Side-chain swaps in a nanobody against a thioesterase-like protein

The target was a fluoroacetyl-CoA-specific thioesterase-like domain-containing protein from Marinilabiliaceae: MDTQLKPGLHLSKKFNISENDLASTLQTSKVPFAATPSLIILMERVICEMISTHVPETYTSVSAEINIKHLIPVAAGDQVSCSVHLKFVEDTKLFFDFVIFNLEEDVVAIGAHERVLVETDTY

The starting binder was a nanobody (VHH) of 121 residues: QVQLVESGGGMVQPGGSLRLSCAASGFTVRDNHMSWVRRAPGKGPEWVSTIFRRRGFTSYAESVEGRFTISRDNAKNTLYLQMNSLKPEDTALYYCAKGFDFAGGSSLSYWGQGTQVTVSS

Structure prediction before any mutation:
């Protein structure tokens, strides 16, 4: 694979949690806190942003594996920071670590993510 | 006043082990993310490992995972790095730092001189 994706790449982004992100809104729980799927979306968006700046526009990636520990609730109106790190590249497979923090810098969620590079037109 | 003092480096043959220590003062190790970063000759900083504040979750660079273990002793306010199965490419000056940054960069606070690890036969 001829890309600029090298182990050690990293990116961090901040997000505000909205009512649309809550487990109660998404029907994944009755509690009014950020849903685990909403945190996964944020993590994938940061990783996809990193990938997009290092590969040709004719390529995209698809998710192959998600490992997440969701440790702390986050309310609507609160801010989180998602840090991602390209740990390892094996041909078209990309392996990432990620950590999501709240404003107090406590770990909200932590885990790993595997993606596979694919050419958009042939997937 | 924040101080970090690294120790435990030395010369070791490939396959050997070392345990690095980082004595902290001026802040509580448990209440902060704590990281190890290394600088090999002619290279920039390389993040090695972090132990996160409070609960103590850990994260490792791929190059050291399975061989190195970060830990802390909250009673002694000390951070450790147990290094096993050492390779010549682990040769570097090792620093402990307050904070977390996958790049080993500006989000980390370095206050010590580091401790040298040399792996050669």
């Amino acid at each position: 694979m001829d890309t600029q994706l090298k182990p050690g790449l990293h990116l961090s982004k901040k997000f505000n949690i909205s009512e649309n992100d809550l487990a109660s809104t998404l029907q994944t729980s009755k509690v009014p806190f950020a849903a685990t799927p909403s945190l996964i979306i944020l993590m994938e968006r940061v990783i996809c942003e990193m990938i997009s700046t290092h590969v040709p526009e004719t390529y995209t990636s698809v998710s192959a594996e998600i490992n997440i520990k969701h440790l702390i609730p986050v309310a609507a109106g609160d801010q989180v920071s998602c840090s991602v790190h390209l740990k390892f590249v094996e041909d078209t497979k990309l392996f990432f670590d990620f950590v999501i923090f709240n404003l107090e810098e406590d770990v909200v969620a932590i885990g790993a993510h595997e993606r596979v590079l694919v050419e958009t037109d042939t997937y | 006043q924040v101080q970090l003092v690294e120790s435990g480096g030395g010369m070791v043959q490939p396959g050997g082990s070392l345990r690095l220590s980082c004595a902290a003062s001026g802040f509580t190790v448990r209440d902060n993310h704590m990281s190890w970063v290394r600088r090999a000759p002619g290279k920039g900083p390389e993040w090695v490992s972090t132990i996160f504040r409070r609960r103590g979750f850990t994260s490792y660079a791929e190059s050291v995972e399975g061989r190195f273990t970060i830990s802390r002793d909250n009673a002694k306010n000390t951070l450790y790095l147990q290094m096993n199965s050492l390779k010549p490419e682990d040769t570097a000056l090792y620093y402990c730092a307050k904070g977390f940054d996958f790049a080993g960069g500006s989000s980390l606070s370095y206050w010590g001189q580091g401790t040298q690890v040399t792996v050669s036969s």

The site spanned target strands carrying H10, S83 to F88, V99, F101 and I110, together with loops carrying L71 and the largely acidic stretch E104 to V107. All three binder CDRs met this surface, and framework residues lay against target H85, K87 and F88. Numbering is sequential along each chain and follows no antibody scheme.

Every structure and binding outcome here was computed, not measured. Each variant was compared with its parent, the best design up to that point.

The first swap was H33V in CDR1, where the histidine rested on target F101 and hydrogen-bonded to the backbone of target E105. With this swap, the target was predicted to find the binder a far looser partner. The variant could not be placed reliably, but valine has neither a ring nor a hydrogen-bonding side chain, so both interactions probably suffered.

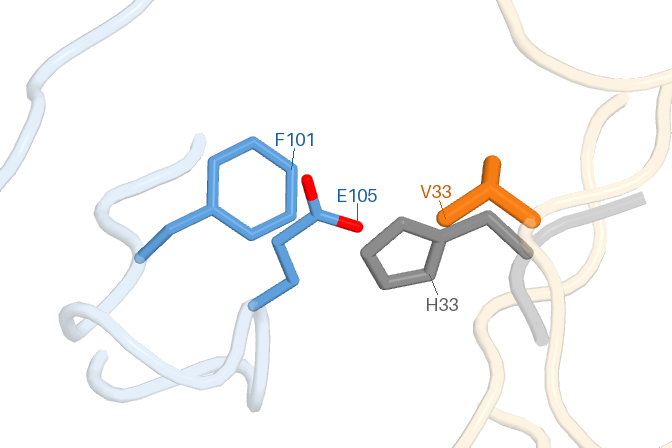
H33V beside target F101 and E105, with the old side chain in gray, the new one in orange and target residues in blue. In every panel, a dashed line is a polar contact in that particular model; the text goes by what most predictions agree on, which may be fewer bonds.

F102H changed a CDR3 phenylalanine that lay across target H10, S83, V84 and H85. Predicted affinity decreased relative to the parent. The new contacts were uncertain, though a smaller, more polar ring may have covered these strands less well.

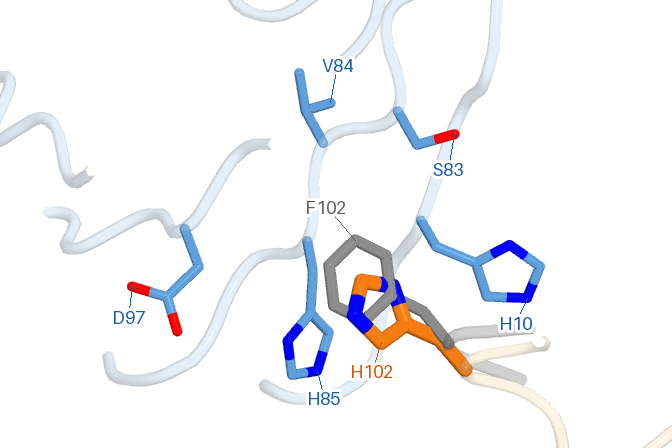
F102H with target H10, S83, V84, H85 and D97.

F102V replaced the same ring, on the same strand patch, with a short branched side chain. The prediction was a steep decline from the parent. No dependable binding geometry emerged. Since valine is also nonpolar, hydrophobicity without reach seemed insufficient here.

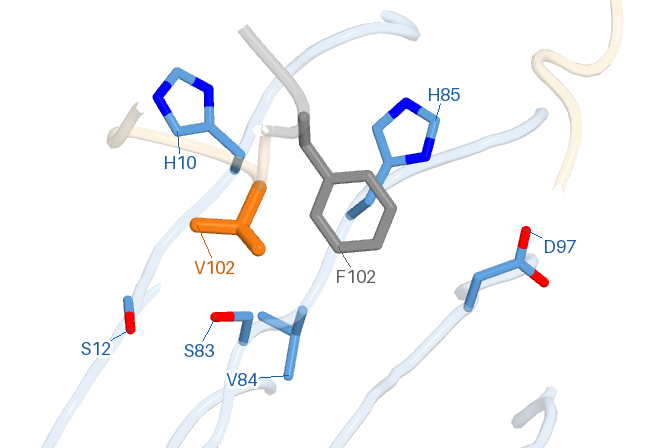
F102V laid onto the parent's pose, near target H10, S83, V84 and H85.

H33V+F102N changed both the histidine on target F101 and the phenylalanine beside target H85. The computed outcome was a large loss against the parent, and the binder's placement was unresolved. H33V had been very costly alone, so the asparagine's share could not be judged.

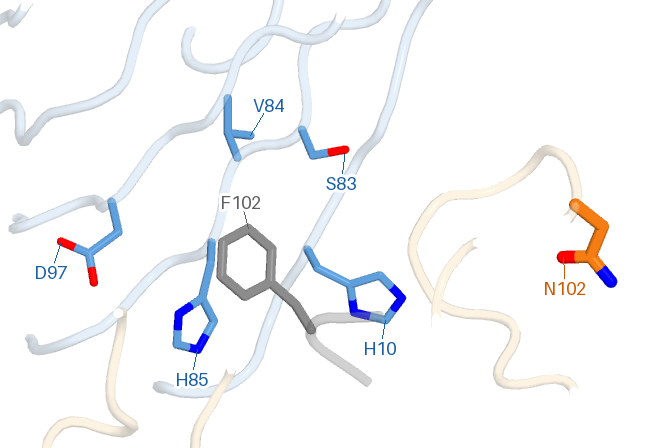
F102N laid onto the parent's pose, with target H10, S83, V84, H85 and D97.

R54H+A103L altered a CDR2 arginine that grazed target D106 and a CDR3 alanine that sat against target H10. The target was expected to be bound less well than by the parent. Without a trustworthy model of the complex, neither swap could be singled out.

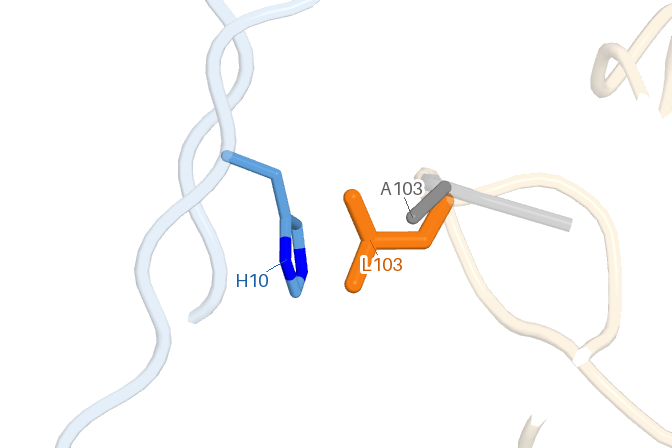
The A103L swap of this pair, beside target H10.

R55Y replaced a CDR2 arginine that only brushed target L71. With tyrosine there, the target was predicted to be held more weakly. The new ring found no lasting partner. Losing a positive charge near an acidic surface may have mattered, but the contacts did not explain the result.

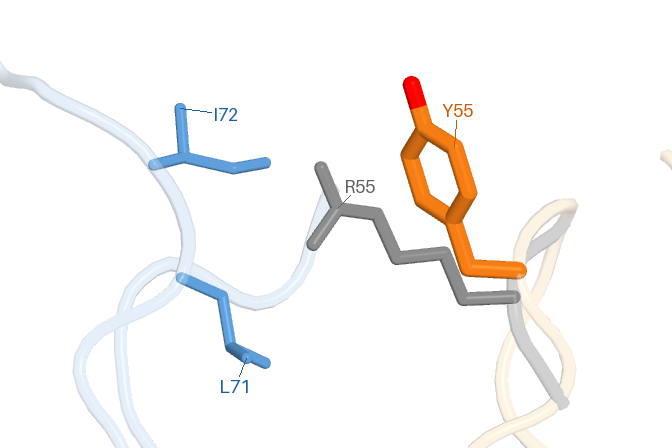
R55Y near target L71 and I72.

F102W, still on the starting design, enlarged the ring that covered target H10, S83, V84 and H85. The modelled binder became a far tighter partner, and this variant became the parent. Tryptophan kept target H10, V84 and H85, gave up packing against S83, and reached D97 and V99. Its broad indole probably bridged the neighboring strands more fully, consistent with the poorer showing of the smaller histidine and valine.

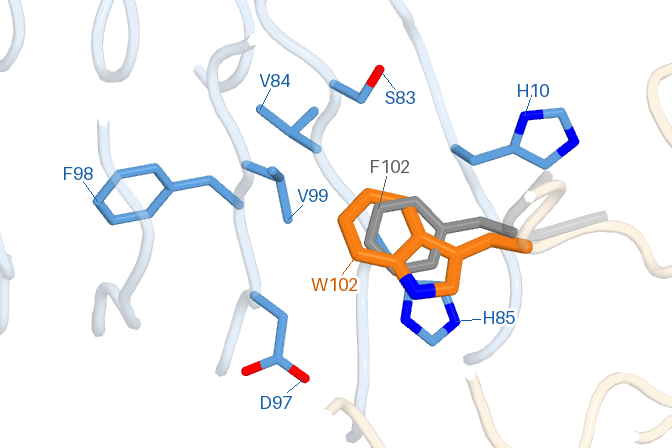
F102W among target H10, S83, V84, H85, D97, F98 and V99.

A103L was then made alone, lengthening the side chain that met target H10. Computed affinity fell below that of the new parent. Leucine still leaned on H10, and binder R53 gained packing against target D106, so no lost contact accounted for the decline. Leucine may simply have been awkward to fit beside binder W102.

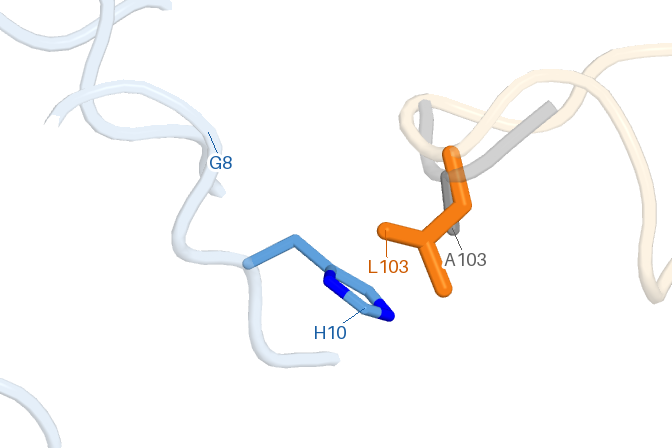
A103L with target G8 and H10.

H33S+A103S put serines in place of the histidine on target F101 and E105 and the alanine on target H10. The prediction was a decline from the parent. Binder S103 retained H10 and binder R53 added packing against target D106, but S33 made no persistent contact. The missing histidine was the likelier cause, although the pair did not isolate it.

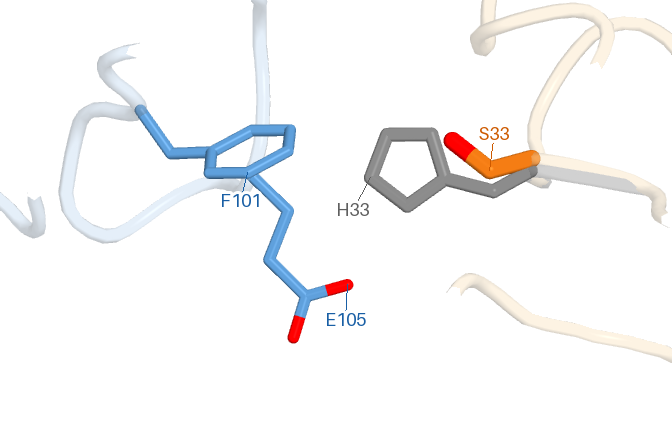
H33S beside target F101 and E105.

R53K+F57P changed two CDR2 residues. The arginine had hydrogen-bonded to the backbone of target E104, lain along E105 and formed a salt bridge with D106, while the phenylalanine had touched target L71. The predicted outcome was a gain, and both swaps joined W102 in the parent. Lysine preserved the arginine's interactions and also packed against D106. Proline met target L71, V107 and I110, while binder W47 lost contact with target H85. The compact ring may have nestled better into the nonpolar patch, but either swap could have supplied the gain.

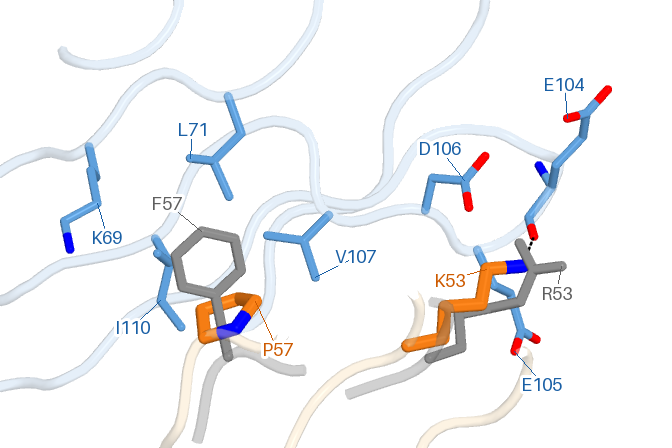
R53K+F57P with target L71, E104, E105, D106, V107 and I110.

V29F+K53N combined a CDR1 position that had no regular target contact with the lysine that engaged target E104, E105 and D106. The target was predicted to be bound far less well than by the parent, and no reliable arrangement was found. Short, neutral asparagine cannot form the salt bridge, which offered one explanation; a bulky F29 might also have disturbed CDR1.

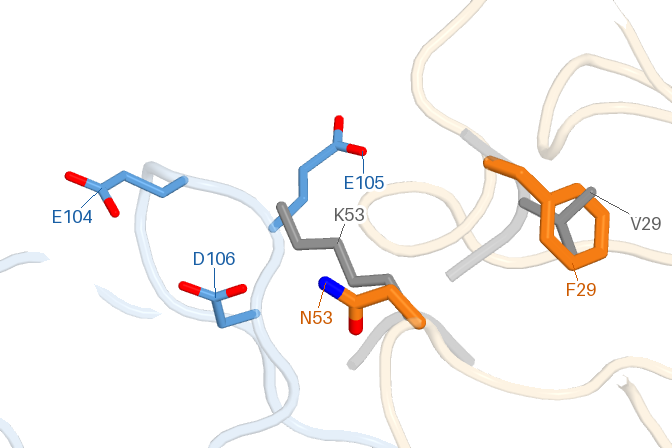
V29F+K53N laid onto the parent's pose, with target E104, E105 and D106.

W102R exchanged the indole, which in this parent covered target H10, H85, D97 and V99, for a charged side chain. The modelled hold on the target weakened. Arginine stayed against target H85, hydrogen-bonded to S83 and formed a salt bridge with D97. These polar interactions apparently did not repay the packing lost at H10 and V99.

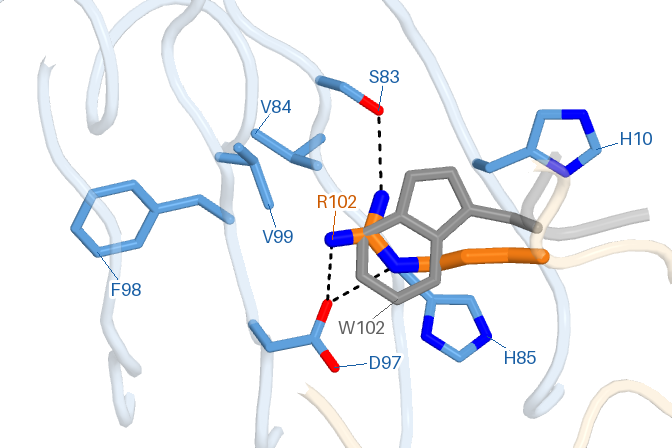
W102R among target H10, S83, H85, D97 and V99.

F100V+W102T shrank two CDR3 aromatics, the phenylalanine on target F101 and the tryptophan spanning target H10 to V99 across the strands. The result was a far looser partner in the prediction. V100 only skimmed target F101, T102 only skimmed target H85 and D97, and the binder shifted. It also lost the K53 salt bridge to target D106, the R55 contact with target I72 and the Y60 backbone hydrogen bond to target K87. One or both rings probably helped seat the whole nanobody.

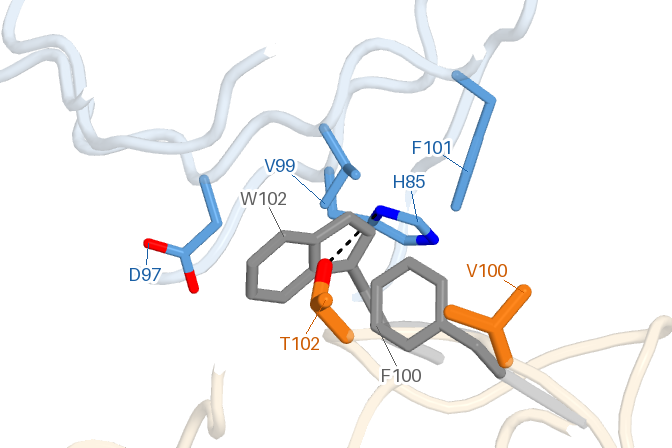
F100V+W102T with the parent laid onto the new pose, showing target H85, D97, V99 and F101.

P57S+W102N put small polar residues in place of the proline on target L71, V107 and I110 and the tryptophan on the strands. Predicted affinity dropped sharply relative to the parent. The geometry was too uncertain to read, and either swap could have removed useful nonpolar surface.

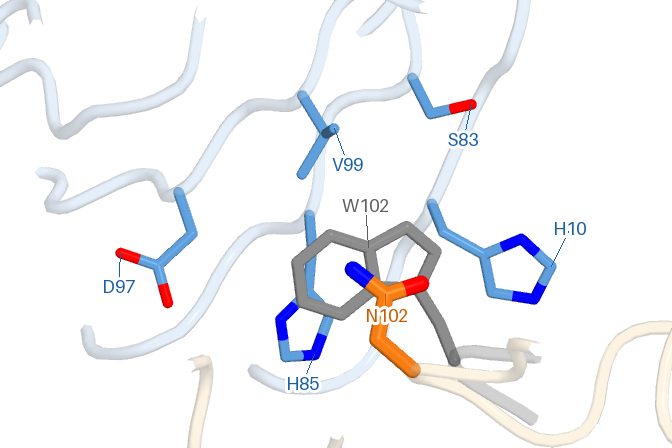
The W102N swap of this pair laid onto the parent's pose, with target H10, S83, H85, D97 and V99.

R54Q+F100W changed the arginine at the edge of target D106 and the phenylalanine against target F101. The computed verdict was a decline from the parent. Q54 still grazed D106 and W100 still met F101, while binder W102 gained target F98 and lost target H10. A larger ring at 100 may have nudged W102, though the charge lost at 54 could also have contributed.

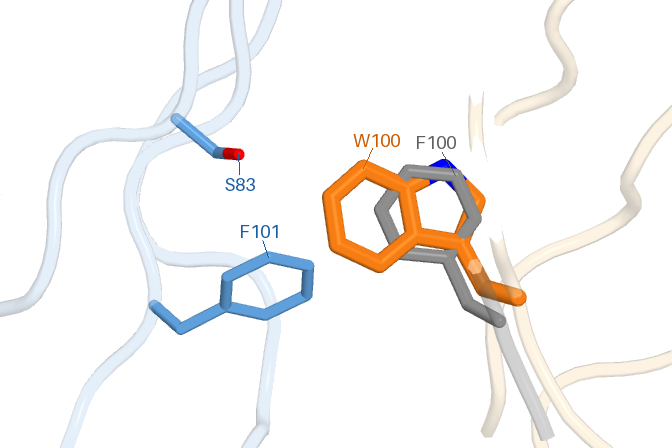
F100W with target S83 and F101.

W102Q+A103L replaced the tryptophan on target H10, H85, D97 and V99, along with an alanine that by now scarcely reached H10. The predicted outcome was a large loss. In a shifted pose, Q102 made a backbone hydrogen bond to target H85, and L103 lay against that same histidine. Binder H33 left target F101, K53 lost its salt bridge to target D106, and R55 left target I72. Leucine evidently could not stand in for the missing indole.

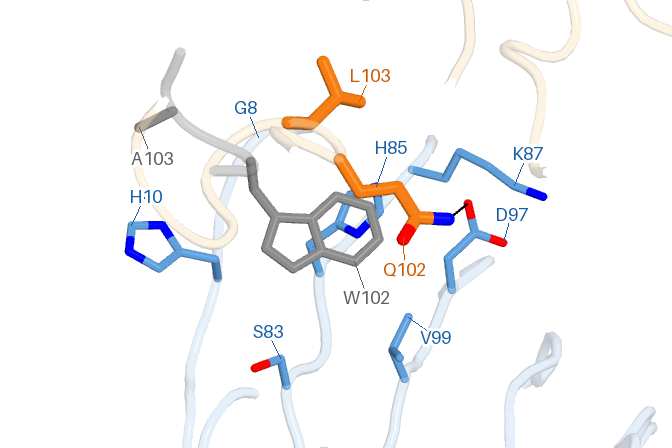
W102Q+A103L near target H10, S83, H85, K87, D97 and V99.

W102N alone changed the residue covering that same strand patch. The target was expected to be bound far more poorly than by the parent. Asparagine touched and hydrogen-bonded to target H85, but the binder moved, separating R55 from target I72 and breaking the Y60 and E62 contacts with target K87. That a single swap disturbed such distant contacts suggested that W102 anchored the pose.

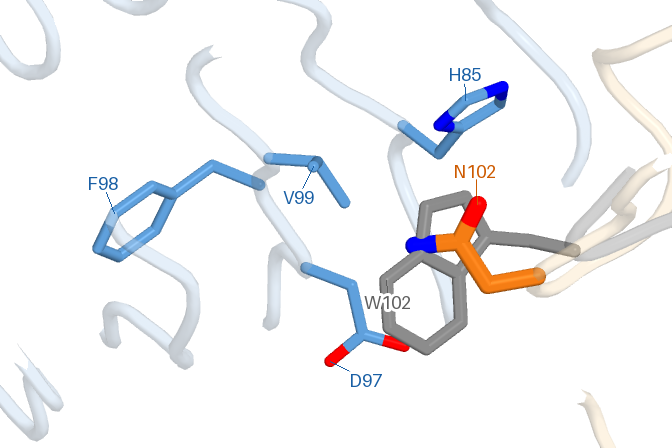
W102N with the parent laid onto the new pose, showing target H85, D97, F98 and V99.

A103V added a small branch to the alanine that lightly touched target H10. With valine, the target was predicted to be held more tightly, and the swap was kept. V103 settled against H10, while binder W102 gained a hydrogen bond to target S83 and packing against target F98. Valine probably filled a small gap and steadied the indole, whereas leucine, tested alone on an earlier parent, may have been too long.

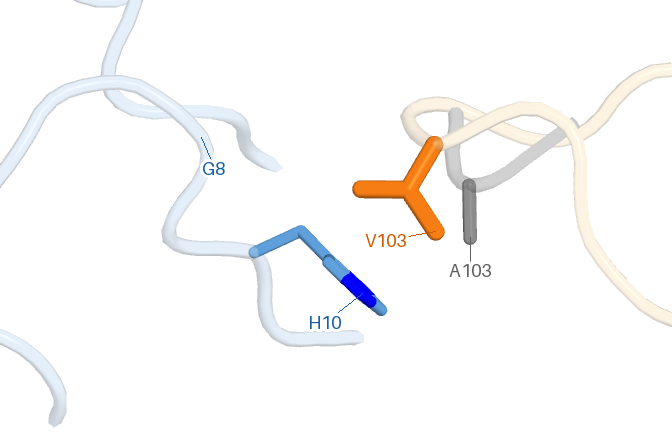
A103V with target G8 and H10.

The best design overall carried R53K+F57P+F102W+A103V: QVQLVESGGGMVQPGGSLRLSCAASGFTVRDNHMSWVRRAPGKGPEWVSTIFKRRGPTSYAESVEGRFTISRDNAKNTLYLQMNSLKPEDTALYYCAKGFDWVGGSSLSYWGQGTQVTVSS

Its interface was modelled with confidence, and its predicted binding was far better than that of the starting design.

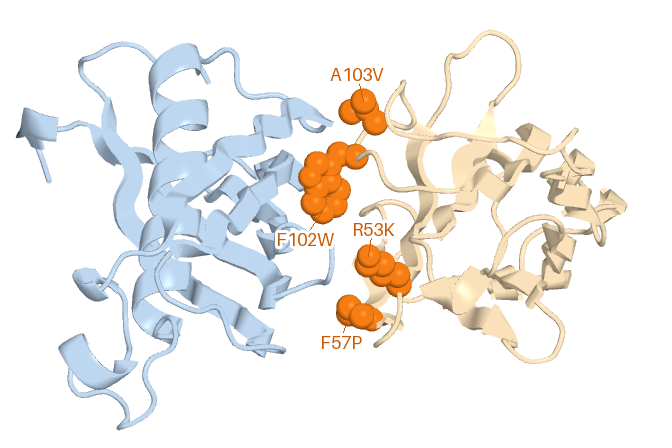
The whole final complex, with the target in pale blue, the binder in pale orange and the side chains that differ from the start as orange spheres.

For this target, the predictions favored above all a broad aromatic side chain at binder position 102. Tryptophan covered target H10, V84, H85, D97, F98 and V99 and hydrogen-bonded to S83, and it did best beside a compact valine at 103 on target H10. Around target F101, the preferred residues remained binder F100 and H33, the latter also bonding to the backbone of target E105.

In CDR2, the favored design kept a positive charge at 53 facing target D106, with nonpolar rings at 52 and 57 over target V107 and I110. Lysine and proline were supported only as a pair. Binder R55 lay against target I72, and framework E62 and E65 met target K87, although these glutamates, like F52, were never varied.

The predictions argued against smaller or more polar residues at 102, even those that made new hydrogen bonds or a salt bridge, and against valine at 33, tyrosine at 55 and leucine at 103. Removing the charge at 53 or 54 and resizing the residue at 100 were also disfavored, but only in combination with other swaps.